Side-chain changes in a minibinder designed against a staphylococcal peptide synthetase

The chemical problem at this site was to cover exposed hydrophobic side chains while accommodating the acidic and basic groups among them. The largely helical surface belongs to a non-ribosomal peptide synthetase from Staphylococcus saccharolyticus, and the sequence used may represent a single domain. All structures and effects on binding were computed by structure prediction, and none was measured.

Target: MGQDTLKDKMKAQMMDWIYEKANDSNIDYNQNLVGLGVQSIEIMELASMFRREGLVIKFSQLIEKPTLSCWIKLIESATVRHEKSKA

Starting design: MSKKEMIEEIKRLLKELKEANEKAEEEEEEEAEEKAKRNRRFDRSWLSYIIRALRKKLNKLENEDEEDEEMLEMLLEAAKELKEILFA

Computed backbone of the complex, before any changes:
Amino acid sequence: MGQDTLKDKMKAQMMDWIYEKANDSNIDYNQNLVGLGVQSIEIMELASMFRREGLVIKFSQLIEKPTLSCWIKLIESATVRHEKSKA
Amino acid sequence: MSKKEMIEEIKRLLKELKEANEKAEEEEEEEAEEKAKRNRRFDRSWLSYIIRALRKKLNKLENEDEEDEEMLEMLLEAAKELKEILFA
Repeated sequence: MGQDTLKDKMKAQMMDWIYEKANDSNIDYNQNLVGLGVQSIEIMELASMFRREGLVIKFSQLIEKPTLSCWIKLIESATVRHEKSKA
Repeated sequence: MSKKEMIEEIKRLLKELKEANEKAEEEEEEEAEEKAKRNRRFDRSWLSYIIRALRKKLNKLENEDEEDEEMLEMLLEAAKELKEILFA
């Protein structure tokens, strides 16, 4: 799976997951998602979802700054590492 | 490590984290609020909330009929990561 395809898939799955958990459909990029109804323990589900696709993103990285902007950067970084490990 | 061994280790780590986080709060008045702010990646109340949430997830997994070994491994990893952050 190419980098752009995997990246887009993970971002889409993350967004679907967020909308399922959050109480708000209009989410700002830098807004704290835990304050919107995403429970901190549910973030473990998200980390598991990423890991099943081969993206290693740590729980501590996700909870340190639980915002869309941070999580998108984490996905992008993990996707690059994933593509390098396939080479 | 068996499922039982993982659950017990997670319980031990979470207890250790809770106690350390509470002890750090008590020490702020005597020592270095300055030091704590320089080295802390997480607010103390945020850590307390996270530790409680991890315990709740562990309790849920303990009560399920199906073993979710992947989730237990991730909980163990998360607890170890938080310990490294808090005690580093």

The 88-residue binder met the target with helices 2 and 3 and the loop preceding helix 2. Each design was made from and compared with the best so far, called the working design. Mutations always refer to the binder, and target residues are identified as such.

Design 1 combined F42Y and E81M. In the loop, F42 had rested against target I63 and E64, while E81 in helix 3 had touched target K58 and hydrogen-bonded to S60. The variant was predicted to bind more weakly and was set aside. It could not be placed reliably, but methionine cannot reproduce a carboxylate's hydrogen bonds, which may have contributed.

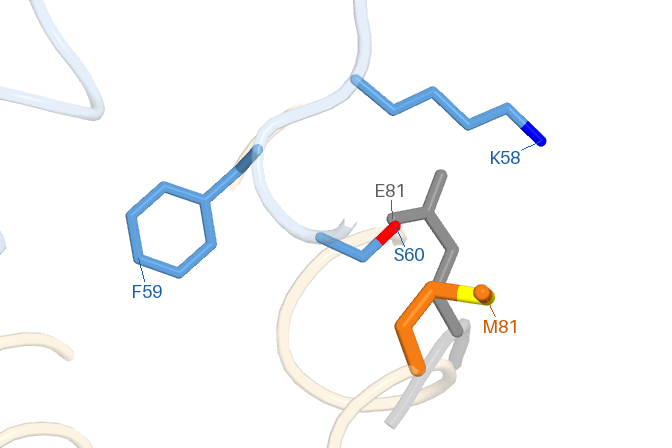
E81M beside target K58, F59 and S60, with the old side chain gray, the new one orange and target residues blue. In every panel, a dashed line is a polar contact in that particular model; some don't hold up in repeat predictions, and the text doesn't count them.

Design 2 carried A53E, E70V, E77R and E81M. A53 in helix 2 had grazed target S40 and I41. In helix 3, E70 had bonded to target S48 and R52, E77 had paired with target R51, and E81 had met target K58 and S60. Weaker binding was predicted, with no dependable geometry. Removing three acids that faced basic residues may have been too costly.

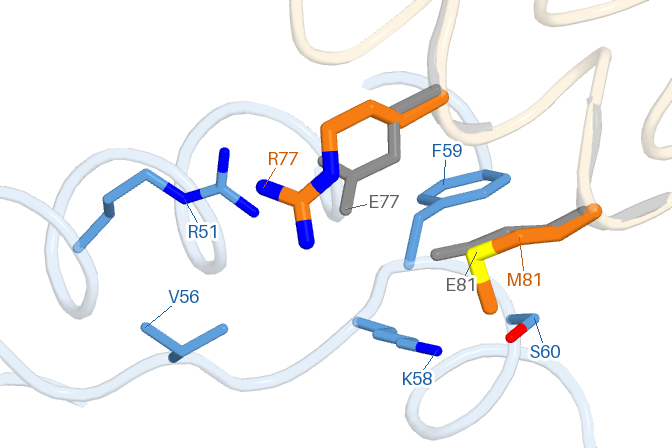
E81M and E77R near target R51, K58 and S60, overlaid on the earlier pose.

Design 3 altered the loop through R41K and F42T. R41 had formed a salt bridge with target E64, and F42 had covered target I63 and E64. This pair also lowered predicted binding and left the placement uncertain. Lysine keeps the charge, so the lost aromatic surface was a plausible cause, though it was not tested alone.

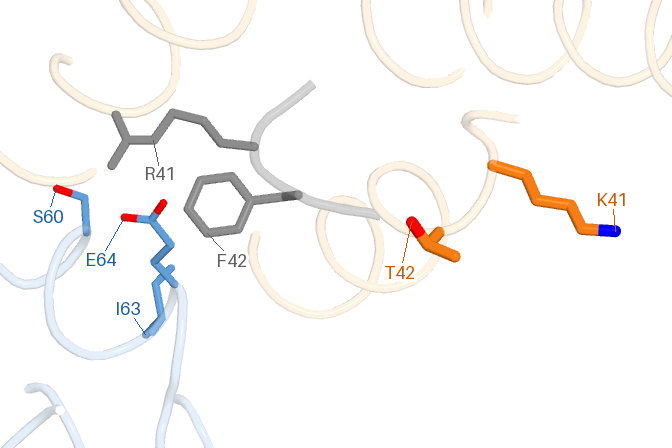
F42T and R41K near target I63 and E64, overlaid on the earlier pose.

Design 4 paired M71L with E81F in helix 3. M71 had lain against target M44 and E45, and E81 against target K58 and S60. The model predicted weaker binding and settled on no clear arrangement. Phenylalanine may have been ill suited to such polar partners, or branched leucine may have fitted less well than flexible methionine.

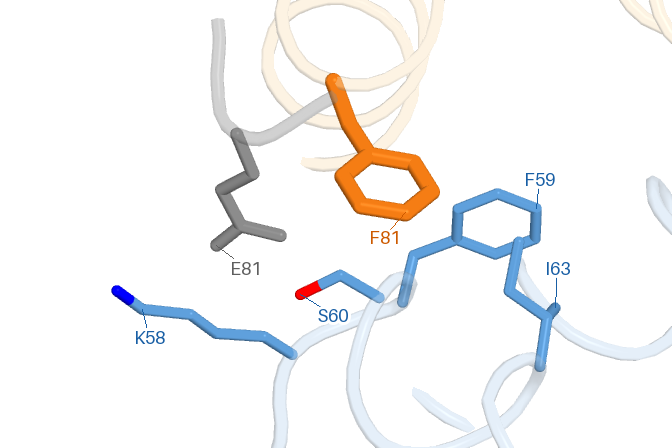
E81F beside target K58, F59, S60 and I63.

Design 5 introduced L54F and E77R. L54 in helix 2 had touched target F59, and E77 had formed a salt bridge with target R51. It was predicted to bind more tightly and became the working design. F54 reached target I41 and M44 as well as F59, while R77 lay against target R51 despite their like charges. Binder M74 shifted from target A47 and R51 toward E45, and binder A78 and L82 gained contact with target M44 and F59, respectively. Fuller hydrophobic coverage probably outweighed the lost salt bridge, although neither mutation was isolated.

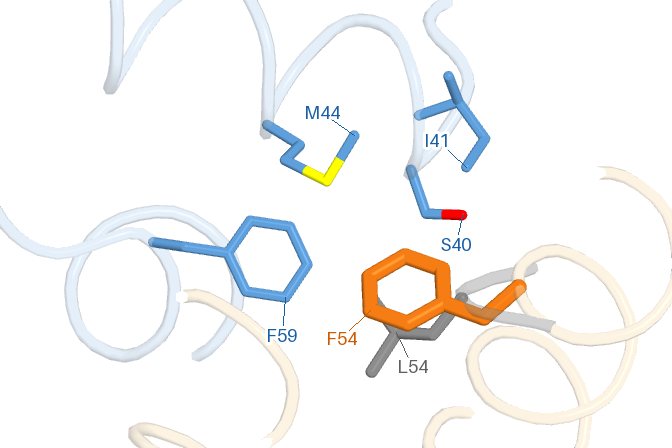
L54F among target S40, I41, M44 and F59.

Design 6 comprised F42E, K57E and E70D. F42 had covered target I63 and E64, K57 in helix 2 had leaned on target I41, and E70 had paired with target R52. Predicted binding weakened, and the mutations were discarded. No trustworthy complex emerged, but an acid at position 42 could have repelled target E64 while exposing I63.

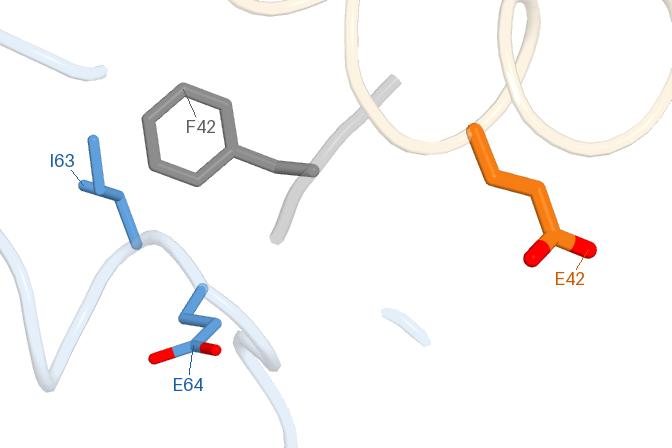
F42E near target I63 and E64, overlaid on the earlier pose.

Design 7 joined F42H to E81K. F42 still lay on target I63 and E64, while E81 now touched target K58 and hydrogen-bonded to the backbone of F59 and S60. The result was predicted to bind much more weakly, with its orientation unresolved. Lysine cannot accept hydrogen bonds as glutamate does and would bring positive charge toward target K58, and histidine offers less nonpolar surface than phenylalanine.

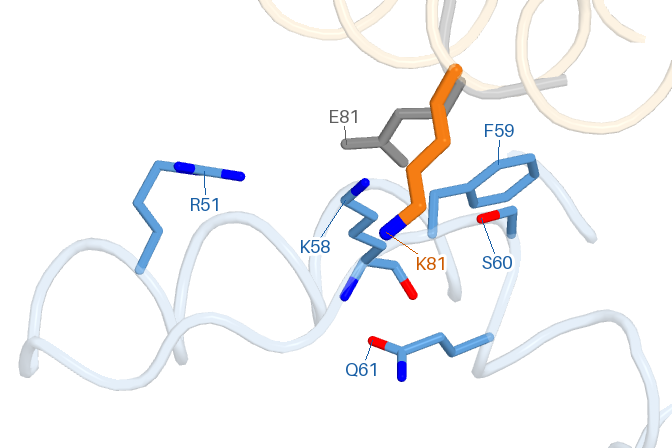
E81K near target R51, K58, F59 and S60, overlaid on the earlier pose.

Design 8 contained F42Y, A78S, E81I and L82M. Besides the loop contact of F42 and the backbone bonds of E81, these affected helix 3 where A78 met target M44 and F59 and L82 met target F59. A large loss of binding was predicted. Without a credible structure, the cause could only be inferred: serine added polarity at a hydrophobic contact, and isoleucine removed it at a polar one.

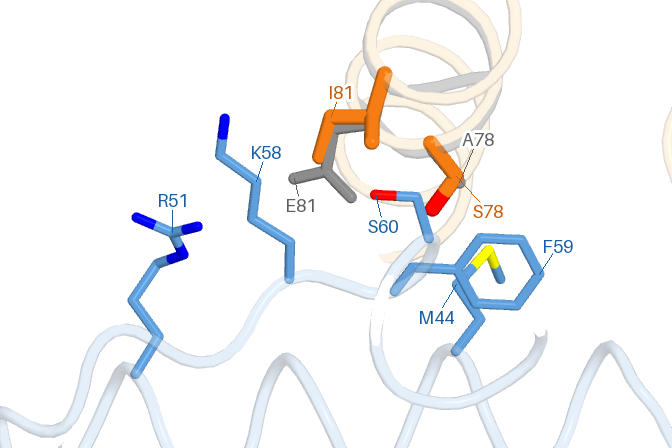
A78S and E81I near target M44, K58 and F59, overlaid on the earlier pose.

Design 9 brought together I50S, E81Q and L82A. I50 in helix 2 had contacted target S40, F59 and I63, E81 had bonded to the target backbone, and L82 had touched target F59. Binding was expected to be far weaker, and the docking was ambiguous. Shortening both hydrophobic residues probably uncovered target F59, and neutralizing position 81 may have added to the loss.

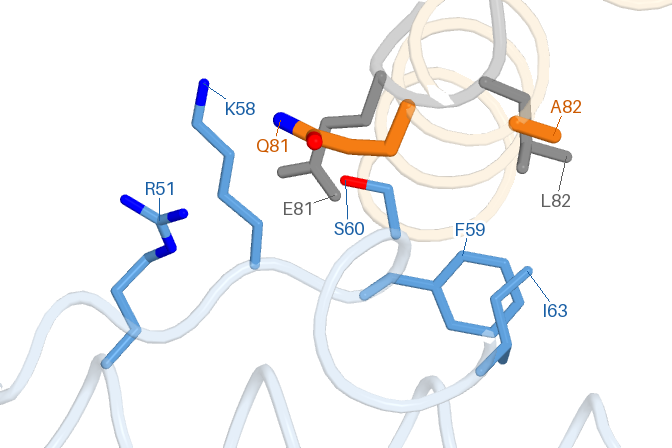
E81Q and L82A near target K58, F59 and I63, overlaid on the earlier pose.

Design 10 tested R41Q, M74L and A78L. R41 had paired with target E64, M74 had spanned target M44, E45 and S48, and A78 had sat against target M44 and F59. Here predicted binding fell sharply, and no position on the target was well supported. Glutamine gave up the salt bridge, and leucine may have overfilled the space at position 78.

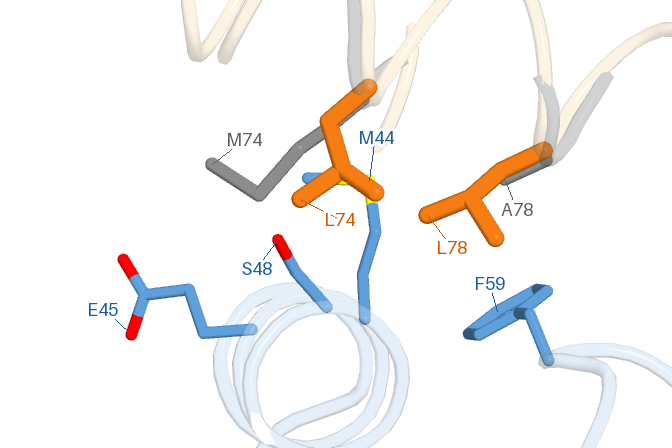
M74L and A78L near target M44, S48 and F59, overlaid on the earlier pose.

Design 11 carried I50F, A53R, K57N and A78S. I50 had met target S40, F59 and I63, A53 had lightly brushed target S40 and I41, K57 had touched target I41, and A78 had adjoined target M44 and F59. The prediction was for much weaker binding, without a reliable fit. The bulkier residues at positions 50 and 53 may have pushed helix 2 away.

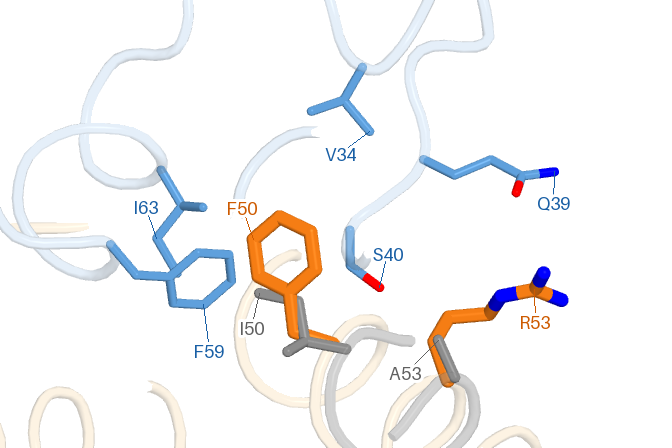
I50F and A53R near target V34, S40, F59 and I63.

Design 12 combined the reversion F54L with L75E, E81Y and L82F. F54 had covered target I41, M44 and F59, L75 had touched target M44, E81 had bonded to the target backbone, and L82 had met target F59. It was predicted to bind far more weakly, and its contacts could not be assigned. Likely liabilities included the lost ring at position 54, a charge against target M44 and the missing acid at position 81.

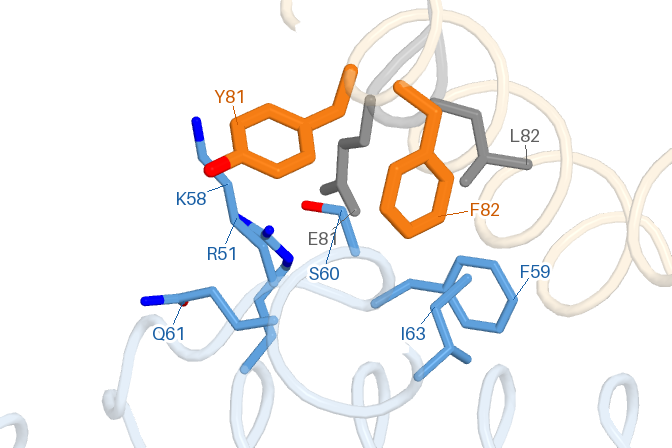
E81Y and L82F near target K58, F59 and I63, overlaid on the earlier pose.

Design 13 introduced E34P, E81D and I85A. Binder E34, in a loop, had made no lasting target contact. E81 had engaged target K58 and the backbone of F59 and S60, and I85 in helix 3 had rested on target S60. Tighter binding was predicted, making this the working design. D81 kept the K58 contact and the F59 backbone bond, A85 only grazed S60, and binder L82 gained target S60 and I63. The shorter side chains may have let helix 3 settle closer. P34 remained off the interface, so contacts could not explain any contribution from it.

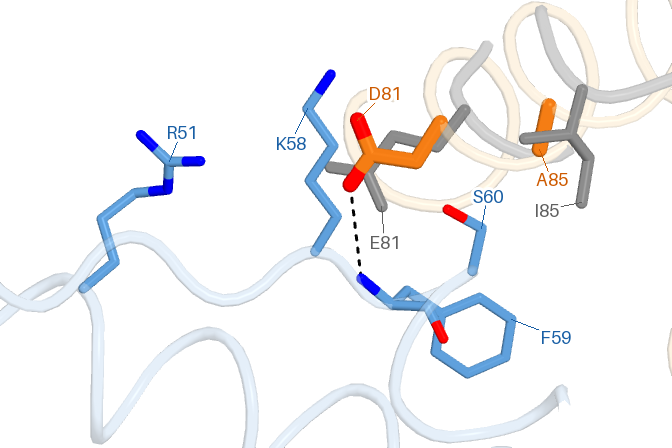
E81D and I85A beside target R51, K58, F59 and S60.

Design 14 comprised E16L in helix 1, A36T in the loop, Y49M in helix 2 and M74Q in helix 3. Only M74 had a persistent contact, with target M44, E45 and S48, since Y49 no longer held its initial contacts with target V34 and S40. The variant was predicted to bind more tightly, and all four mutations were carried forward. Q74 stayed against target M44 and hydrogen-bonded to S48, while binder W46 gained target S40 and I43. An amide plausibly suited this partly polar spot, but the other mutations, still without steady contacts, may have helped indirectly.

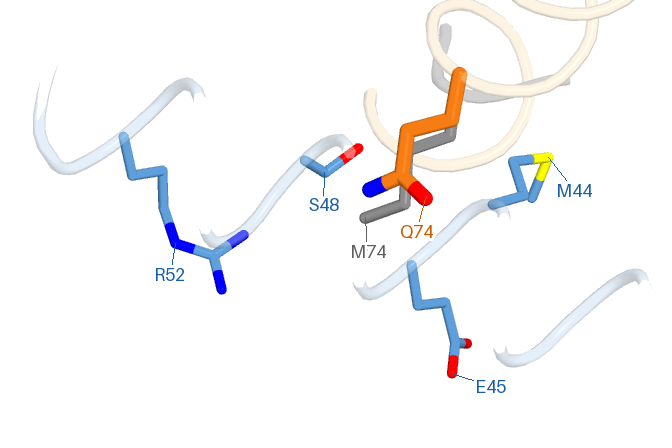
M74Q among target M44, E45, S48 and R52.

Design 15 paired E70Q with D81E. E70 had formed a salt bridge with target R52, and D81 had touched target K58 and bonded to the F59 backbone. Predicted binding was essentially unchanged, so the working design was kept. Q70 disengaged, whereas E81 retained the aspartate's contacts and added a salt bridge with target R51. One ion pair may have compensated for the other.

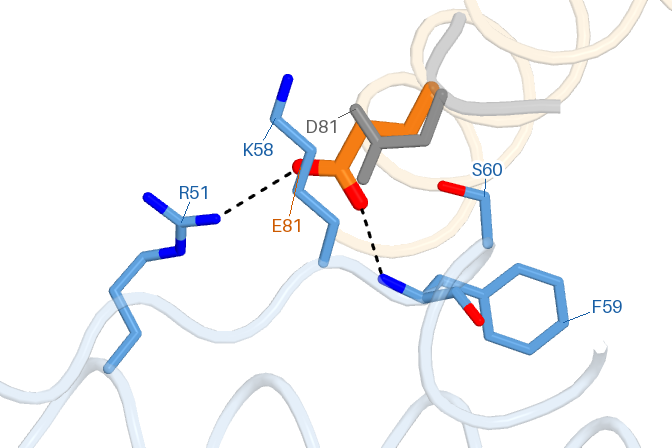
D81E beside target R51, K58, F59 and S60.

Design 16 carried R77H and A85G. R77 had lain against target R51, and A85 had lightly touched target S60. This design was predicted to bind more weakly and was not retained. H77 still met R51 without the like-charge pairing, G85 still grazed S60, and binder D81 gained packing against target F59. However, binder R41, M71 and L82 lost packing against target E64, E45 and S60, respectively. Glycine may have loosened helix 3, or histidine may have changed its seating.

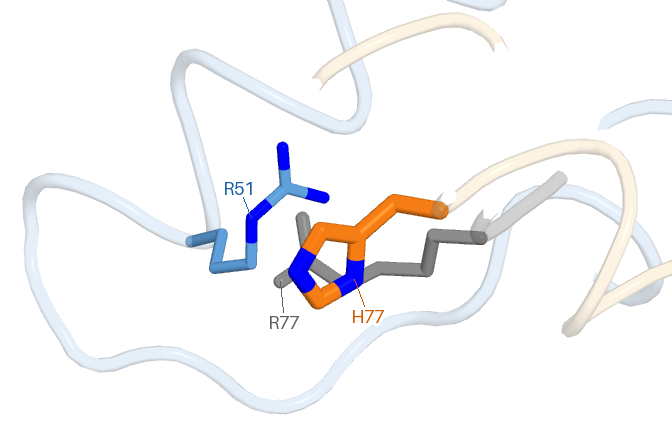
R77H beside target R51.

The best overall was design 14, which was predicted to bind far more tightly than the starting design, with a confidently modelled interface. It incorporated E16L, E34P, A36T, Y49M, L54F, M74Q, E77R, E81D and I85A.

Final design: MSKKEMIEEIKRLLKLLKEANEKAEEEEEEEAEPKTKRNRRFDRSWLSMIIRAFRKKLNKLENEDEEDEEMLEQLLRAAKDLKEALFA

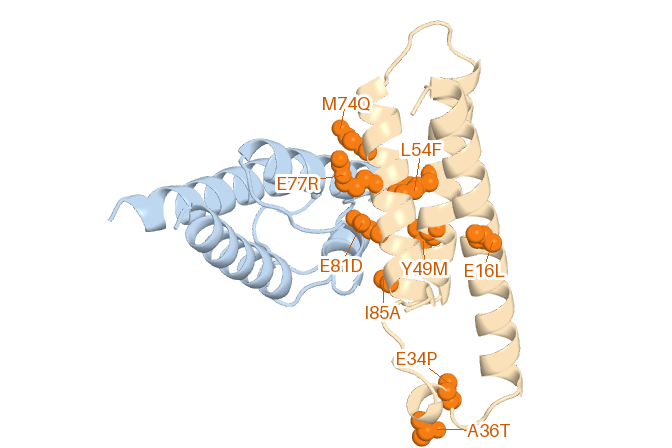
The final complex, with the target pale blue, the binder pale orange and side chains differing from the start as orange spheres.

Because mutations always came in groups, individual preferences remained inferences. The predictions favored hydrophobic coverage of target I41, M44, F59 and I63, supplied by binder F42, I50, F54, M71, L75, L82 and a small A78, with W46 also hydrogen-bonding to the target I63 backbone. Around this core they favored an acid at position 81, either aspartate or glutamate, against the target F59 backbone, a glutamine at 74 for target S48 and an alanine at 85. Binder R41, E70 and E84 formed salt bridges with target E64, R52 and K58, respectively, although the E70 pair appeared replaceable and R77 was tolerated beside target R51. The changes to avoid, according to the predictions, were replacing F42 or I50, removing the acid at 81, making position 78 larger or polar, and placing a charge against target M44.